Mutating a minibinder against a bacterial putative redox protein

The target is a bacterial putative redox protein, a regulator of disulfide bond formation.

Target sequence: MDVTVEQANDAVHFVARNSEGCEVHIDGSPKVGGTGAGMRPMELVLVSLGTCAAMDLVHILKKQRLDLQKLSFRVHGDRDPAAVPAPFTGFSLHFDLYGDLPAAKVERAVALSVEKYCSVGSMLQLSGPISHSCSIHPPAG

Starting binder: SARKRRLRRKLRRFFRRLRREVRRRGVESGQELLALALDMADDLGLDDEEFDDFLDELERFTDAWARSRQ

Computed backbone of the complex, before any changes:
Amino acid sequence: MDVTVEQANDAVHFVARNSEGCEVHIDGSPKVGGTGAGMRPMELVLVSLGTCAAMDLVHILKKQRLDLQKLSFRVHGDRDPAAVPAPFTGFSLHFDLYGDLPAAKVERAVALSVEKYCSVGSMLQLSGPISHSCSIHPPAG
Amino acid sequence: SARKRRLRRKLRRFFRRLRREVRRRGVESGQELLALALDMADDLGLDDEEFDDFLDELERFTDAWARSRQ
């Protein structure tokens, strides 16, 4: 798997592209000359974790023939502010699922996705524990 | 029970097929394995409880596959 990254200004705004031309914008904090044109690198670590797990979650529920109507989620990372470097020391994911979904099936799918099959999660759990939770909501309207 | 014995035979045949397909495609990650297994399992027509048993067996298969790659 390969990506290309190019500097988009004379500072720390970068644009990453995959082989299909999909783009992600990265920029630093104001302290290091960032301009708000993209996500921070550490934010992308959290995005990668949540979306990697969510892909497996969606696939399991779909193949179990459960009608997931909407999915959103939050990802949080803990850091020791005194550490240099300061990696995440723990993570938490919360999934909000919409549909007529049996709680036990959803909880199992989340656990399998986060704990067993998520490639990003398997890497990050070496840095600290990964916790997960979910809420099941009725279908929107 | 007879229903459980039929499921176990069905799953044994399925996981033999999965093992062959994993080798044939050169599956390189657990996520690829999961996706392939879930897609192939459509043919089994599993109900909700049988799907849970399938997931149990898939976890065991995944662990064995991971060990064989070390």

All structures and effects on binding here are a prediction model's estimates, not measurements.

Trial 1. In the binder's second helix, Leu34 packs against target Asp56, Ile60 and Tyr117, while Ala35 grazes target His59. What do L34D and A35S do together?

Result: Predicted affinity falls sharply, and no reliable complex emerges. Placing a carboxylate against Ile60 and beside acidic Asp56 is a likely cause, though the two mutations are not separated.

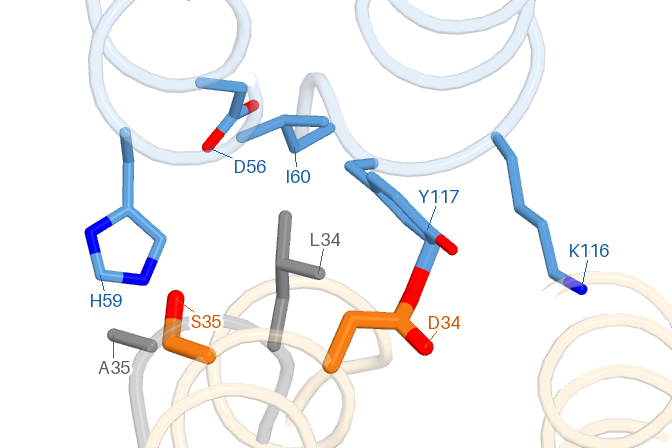
L34D and A35S near target Asp56, His59, Ile60 and Tyr117, with old side chains gray, new ones orange and target residues blue. The close-ups each come from a single predicted structure, whose polar contacts are dashed; the text goes by what most predictions agree on, which may be fewer bonds.

Trial 2. Binder Asp39 hydrogen-bonds to target His59 and forms a salt bridge with target Lys63. What if D39E is paired with L34K, at the leucine touching target Ile60 and Tyr117?

Result: The pair ranks far worse, with no dependable placement. Glutamate preserves the charge at 39, so suspicion falls mainly on the charge introduced at 34.

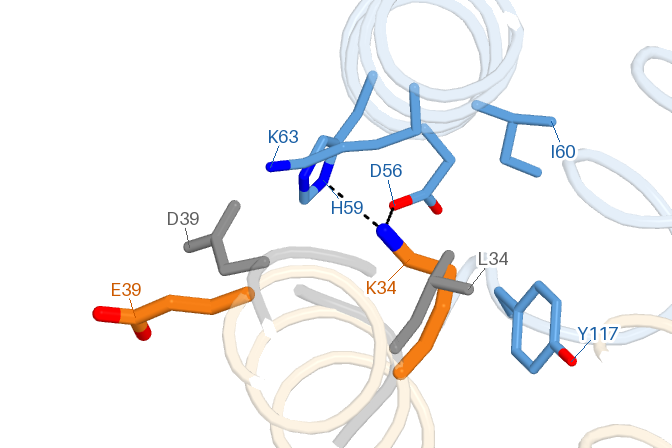
L34K and D39E with target Asp56, His59, Ile60, Lys63 and Tyr117.

Trial 3. Phe51, in the binder's third helix, rests on target Lys63 and Gln64. How does F51P fare?

Result: It is strongly disfavored by the calculation, which cannot settle on a binding mode. Proline removes the aromatic surface and may also distort the helix.

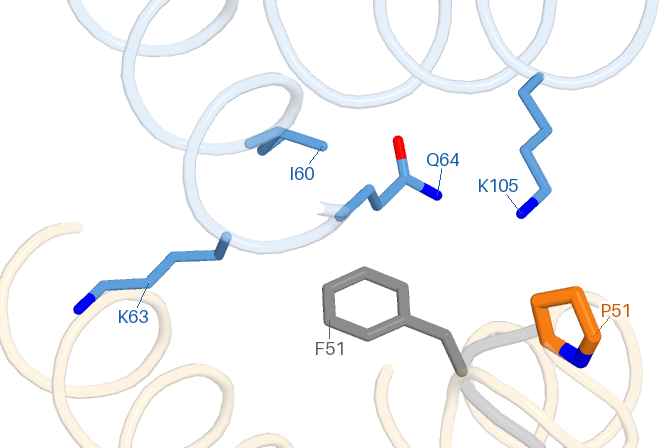
F51P with target Ile60, Lys63, Gln64 and Lys105.

Trial 4. Binder Leu38 lies against target His59, Ile60 and Lys63, and binder Phe51 also touches that lysine. What follows from L38Y with F51Y?

Result: The mutations are predicted to weaken binding greatly, leaving the complex uncertain. Extra bulk or polar hydroxyls may disturb the packing, but either tyrosine could be responsible.

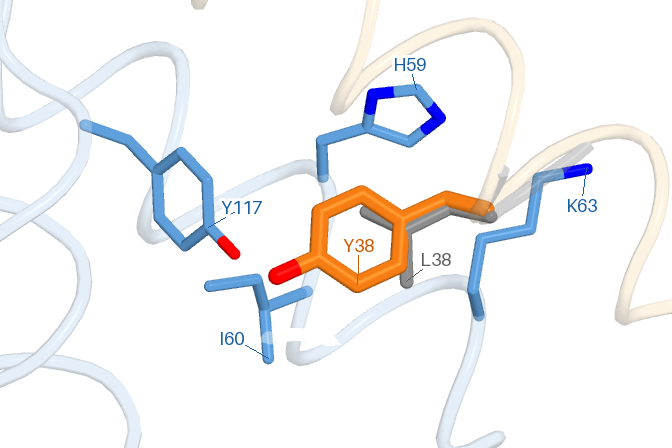
L38Y, overlaid on the baseline's pose, with target His59, Ile60, Lys63 and Tyr117.

Trial 5. Binder Gln31 hydrogen-bonds to target Asp56, Ser119 and the Cys52 backbone. Binder Asp52 forms salt bridges with target Lys105 and Arg108. What is the effect of Q31R plus D52Y?

Result: The design ranks far worse and has no trustworthy pose. Arginine may be too long for the glutamine's site, and tyrosine cannot form salt bridges. Their separate costs are unknown.

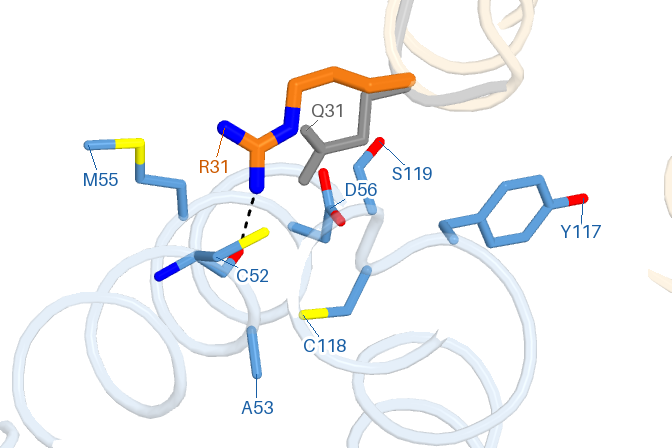
Q31R with target Cys52, Asp56, Tyr117 and Ser119.

Trial 6. What does Q31L alone do at the glutamine that bonds to target Cys52, Asp56 and Ser119?

Result: Predicted affinity falls steeply, and the binder's placement is unresolved. Leucine's side chain cannot hydrogen-bond, so it probably leaves these polar groups without a partner.

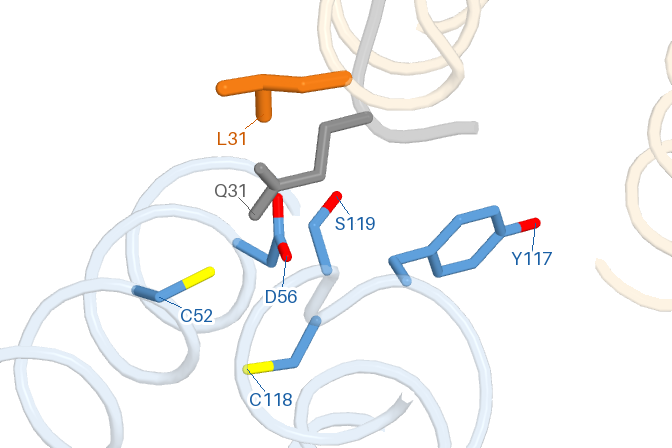
Q31L with target Cys52, Asp56 and Ser119.

Trial 7. Binder Ala41, in the second helix, has no steady target contact. Asp48, in the following loop, hydrogen-bonds through its backbone to target Lys105. What happens with A41S and D48T?

Result: Predicted affinity rises greatly, and both mutations enter the baseline. Ser41 only brushes target Lys63. Thr48 hydrogen-bonds with target Gln64 and packs against Gln64, Leu66 and Lys105. Binder Glu49 gains a salt bridge to Lys105, and binder Asp52 a hydrogen bond to Gln64. Binder Gln31 loses its bond to target Cys52, and binder Asp39 its bridge to Lys63. A better-seated loop is a plausible explanation, although neither mutation is tested alone.

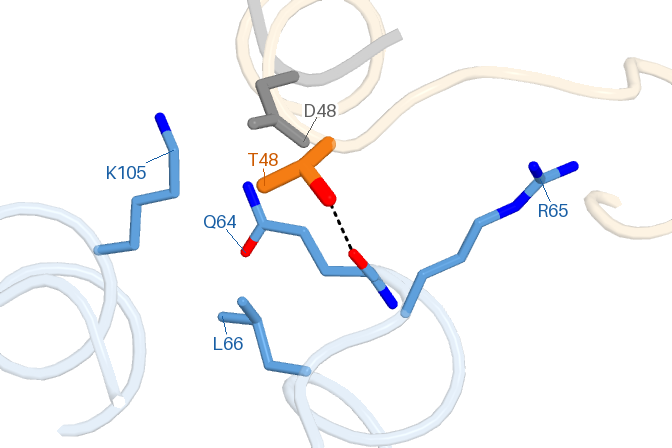
D48T with target Gln64, Arg65, Leu66 and Lys105.

Trial 8. Binder Gln31 now hydrogen-bonds to target Asp56 and Ser119 and packs against target Asp56 and Tyr117. How does Q31H compare?

Result: It ranks about the same, so the baseline keeps glutamine. Histidine retains only the hydrogen bond to Asp56. A medium-sized polar side chain able to make that bond may be enough.

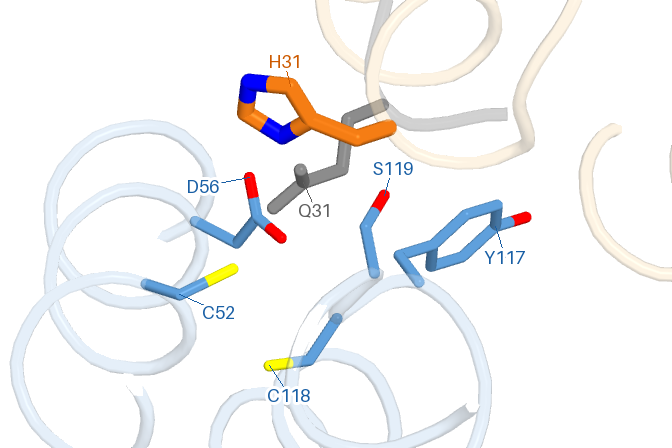
Q31H with target Asp56, Tyr117 and Ser119.

Trial 9. Binder Leu38 covers target His59, Ile60 and Lys63, while binder Phe51 meets target Lys63 and Gln64. What do L38M and F51Y do?

Result: The calculation strongly disfavors them. Both new residues keep the old partners, but binder Gln31 and Leu34 lose contact with target Asp56. A small shift of the binder could explain this, and either mutation might cause it.

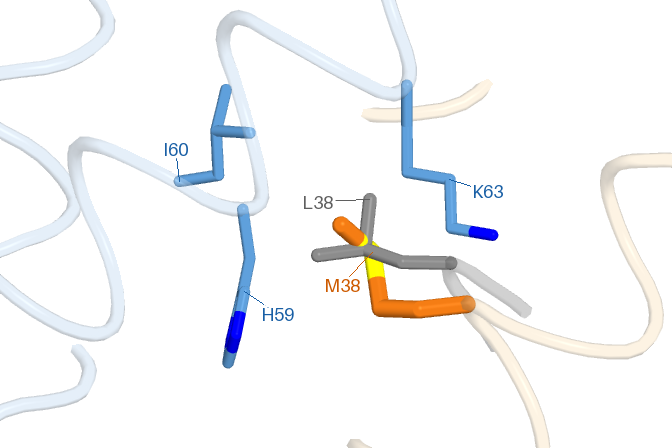
L38M with target His59, Ile60 and Lys63.

Trial 10. Binder Thr48 bonds with target Gln64 and nestles against target Leu66 and Lys105. What does T48S change?

Result: Predicted affinity falls. Serine hydrogen-bonds to Lys105 instead of Gln64 and gives up the packing. Binder Leu46 loses its backbone bond to target Arg65, and binder Glu49 its salt bridge. Since serine also has a hydroxyl, threonine's methyl group probably helps seat the loop.

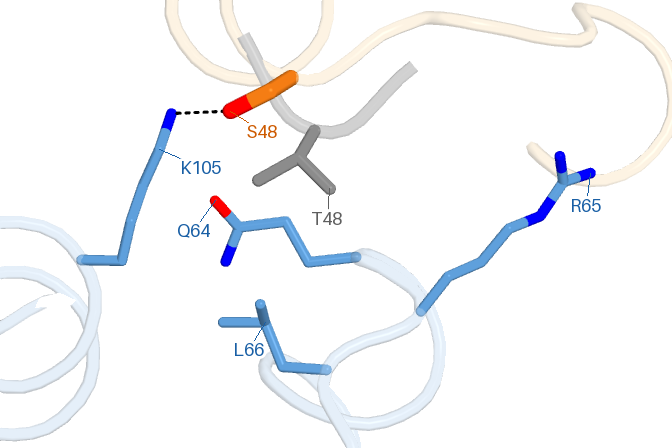
T48S with target Gln64, Arg65, Leu66 and Lys105.

Trial 11. Leu46, in the same binder loop, makes a backbone hydrogen bond to target Arg65. What about L46F?

Result: This variant ranks far worse. Phenylalanine hardly reaches Arg65, and binder Thr48 loses its bonds to target Gln64 and its packing on target Leu66. The larger ring may reshape the loop, showing how a side chain could matter where the contact is through the backbone.

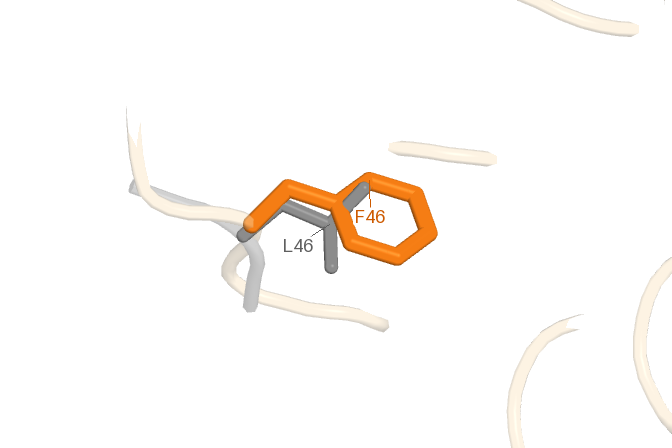
L46F, with no target residue close enough to be drawn.

Trial 12. Asp42, in the binder's second helix, packs against target Lys63 and forms a salt bridge with it. What is the outcome of D42R?

Result: It is predicted to weaken binding greatly. Arginine still touches Lys63, but now puts positive charge beside positive charge. Binder Asp39 regains its bridge to Lys63 but releases target His59, and binder Thr48 loses its bonds to target Gln64. Repulsion is the likely trigger.

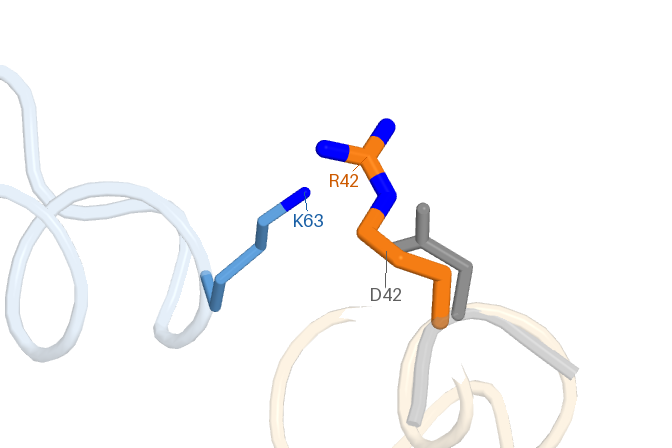
D42R with target Lys63.

Trial 13. Binder Phe51 packs against target Lys63 and Gln64. What does F51Y do by itself?

Result: Predicted affinity falls sharply. Tyrosine keeps the same partners, yet binder Gln31 loses target Asp56, and binder Thr48 its backbone bond to Gln64. The local contacts do not explain the drop, though the hydroxyl may nudge the binder aside. This mutation could account for trials 4 and 9, so their changes at position 38 cannot be judged.

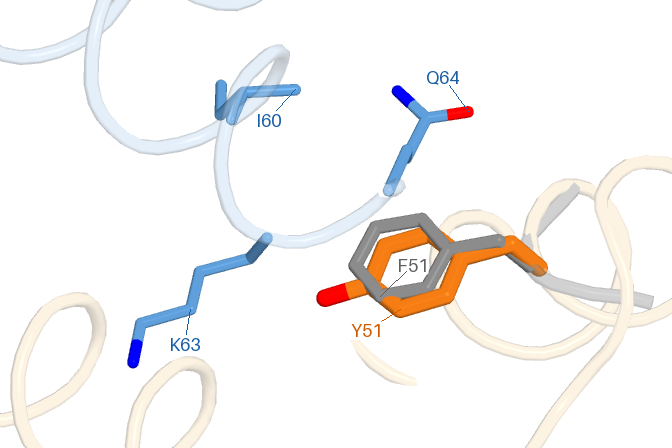
F51Y with target Ile60, Lys63 and Gln64.

Trial 14. Gly30, at the near end of the binder's second helix, makes only faint contact with target Tyr117. How does G30P fare?

Result: It ranks better and joins the baseline. Proline packs against Tyr117, and binder Gln31 recovers its hydrogen bond to the target Cys52 backbone. Proline is often tolerated where a helix begins, and here it probably adds nonpolar contact while stiffening the backbone.

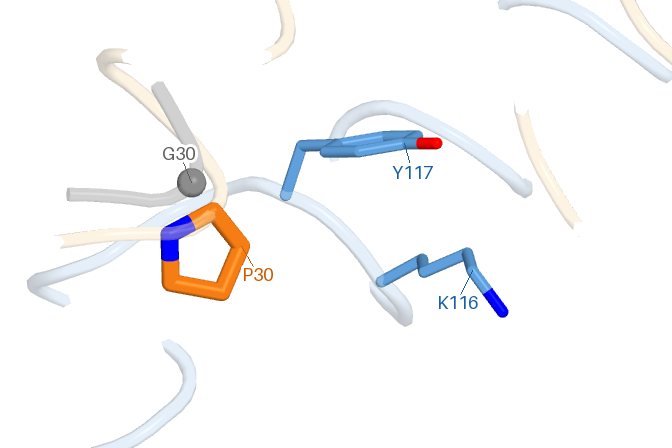
G30P with target Lys116 and Tyr117.

Trial 15. Binder Leu34 still sits against target Asp56, Ile60 and Tyr117. What happens with L34R?

Result: The mutation is heavily disfavored by the calculation. Arginine leaves Asp56 and Ile60, touches Tyr117, and bonds to the backbone of target Lys116, close to that residue's positive charge. Binder Pro30 loses Tyr117, and binder Gln31 its bonds to target Cys52 and Asp56. Together with trials 1 and 2, this suggests that the site needs a nonpolar side chain.

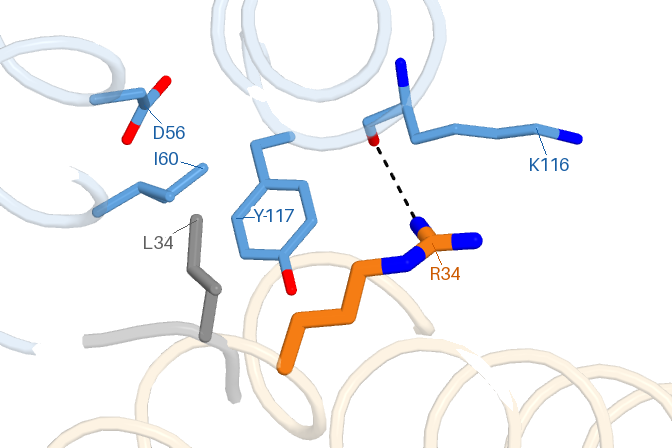
L34R with target Asp56, Ile60, Lys116 and Tyr117.

Trial 16. Binder Asp42 pairs with the charge of target Lys63. What does D42S do?

Result: Predicted affinity falls. Serine hydrogen-bonds to Lys63, but the salt bridge and packing are gone. A neutral partner seems to offer less than an acid, while avoiding the repulsion arginine brings.

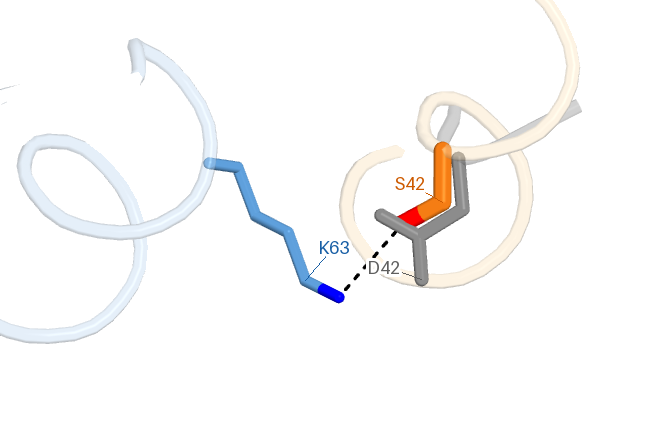
D42S with target Lys63.

Trial 17. Glu49, at the start of the binder's third helix, forms a salt bridge with target Lys105. What is the effect of E49G?

Result: It ranks worse. Glycine scarcely touches Lys105, and the binder's loop loses the bonds from Leu46 to target Arg65 and from Thr48 to target Gln64. Lost charge pairing and added flexibility may both contribute.

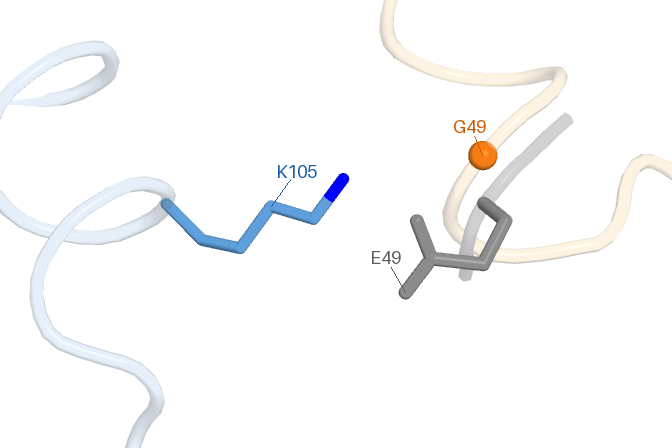
E49G with target Lys105.

The best design overall comes from trial 14 and carries G30P, A41S and D48T. It ranks far better than the start, and its interface is predicted with confidence.

Final binder: SARKRRLRRKLRRFFRRLRREVRRRGVESPQELLALALDMSDDLGLDTEEFDDFLDELERFTDAWARSRQ

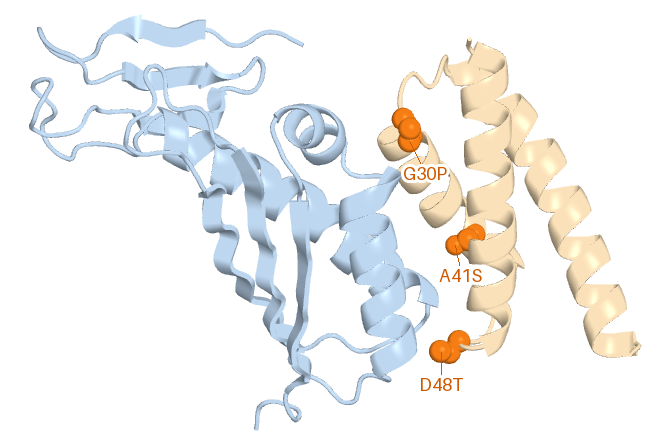
The final complex, with the target pale blue, the binder pale orange and the side chains that differ from the start as orange spheres.

The predictions favor a binder with nonpolar packing bordered by polar and acidic contacts. Binder Leu34 and Leu38 cover target Ile60, Pro30 meets target Tyr117, and Phe51 rests on target Lys63 and Gln64. Binder position 31 suits glutamine or histidine, bonding to target Asp56. In the binder's loop, the predictions prefer leucine at 46 and threonine at 48, alongside target Gln64, Arg65 and Leu66.

Acids are favored at binder positions 42 and 49, facing target Lys63 and Lys105. Binder Asp52, Asp56, Glu59 and Asp63 extend this pairing across target Lys105, Arg108 and Lys116, though none is tested alone. In the binder, the predictions advise against charge at 34, leucine at 31, a positive side chain at 42, phenylalanine at 46, proline or tyrosine at 51, and trimming the side chains at 42, 48 or 49.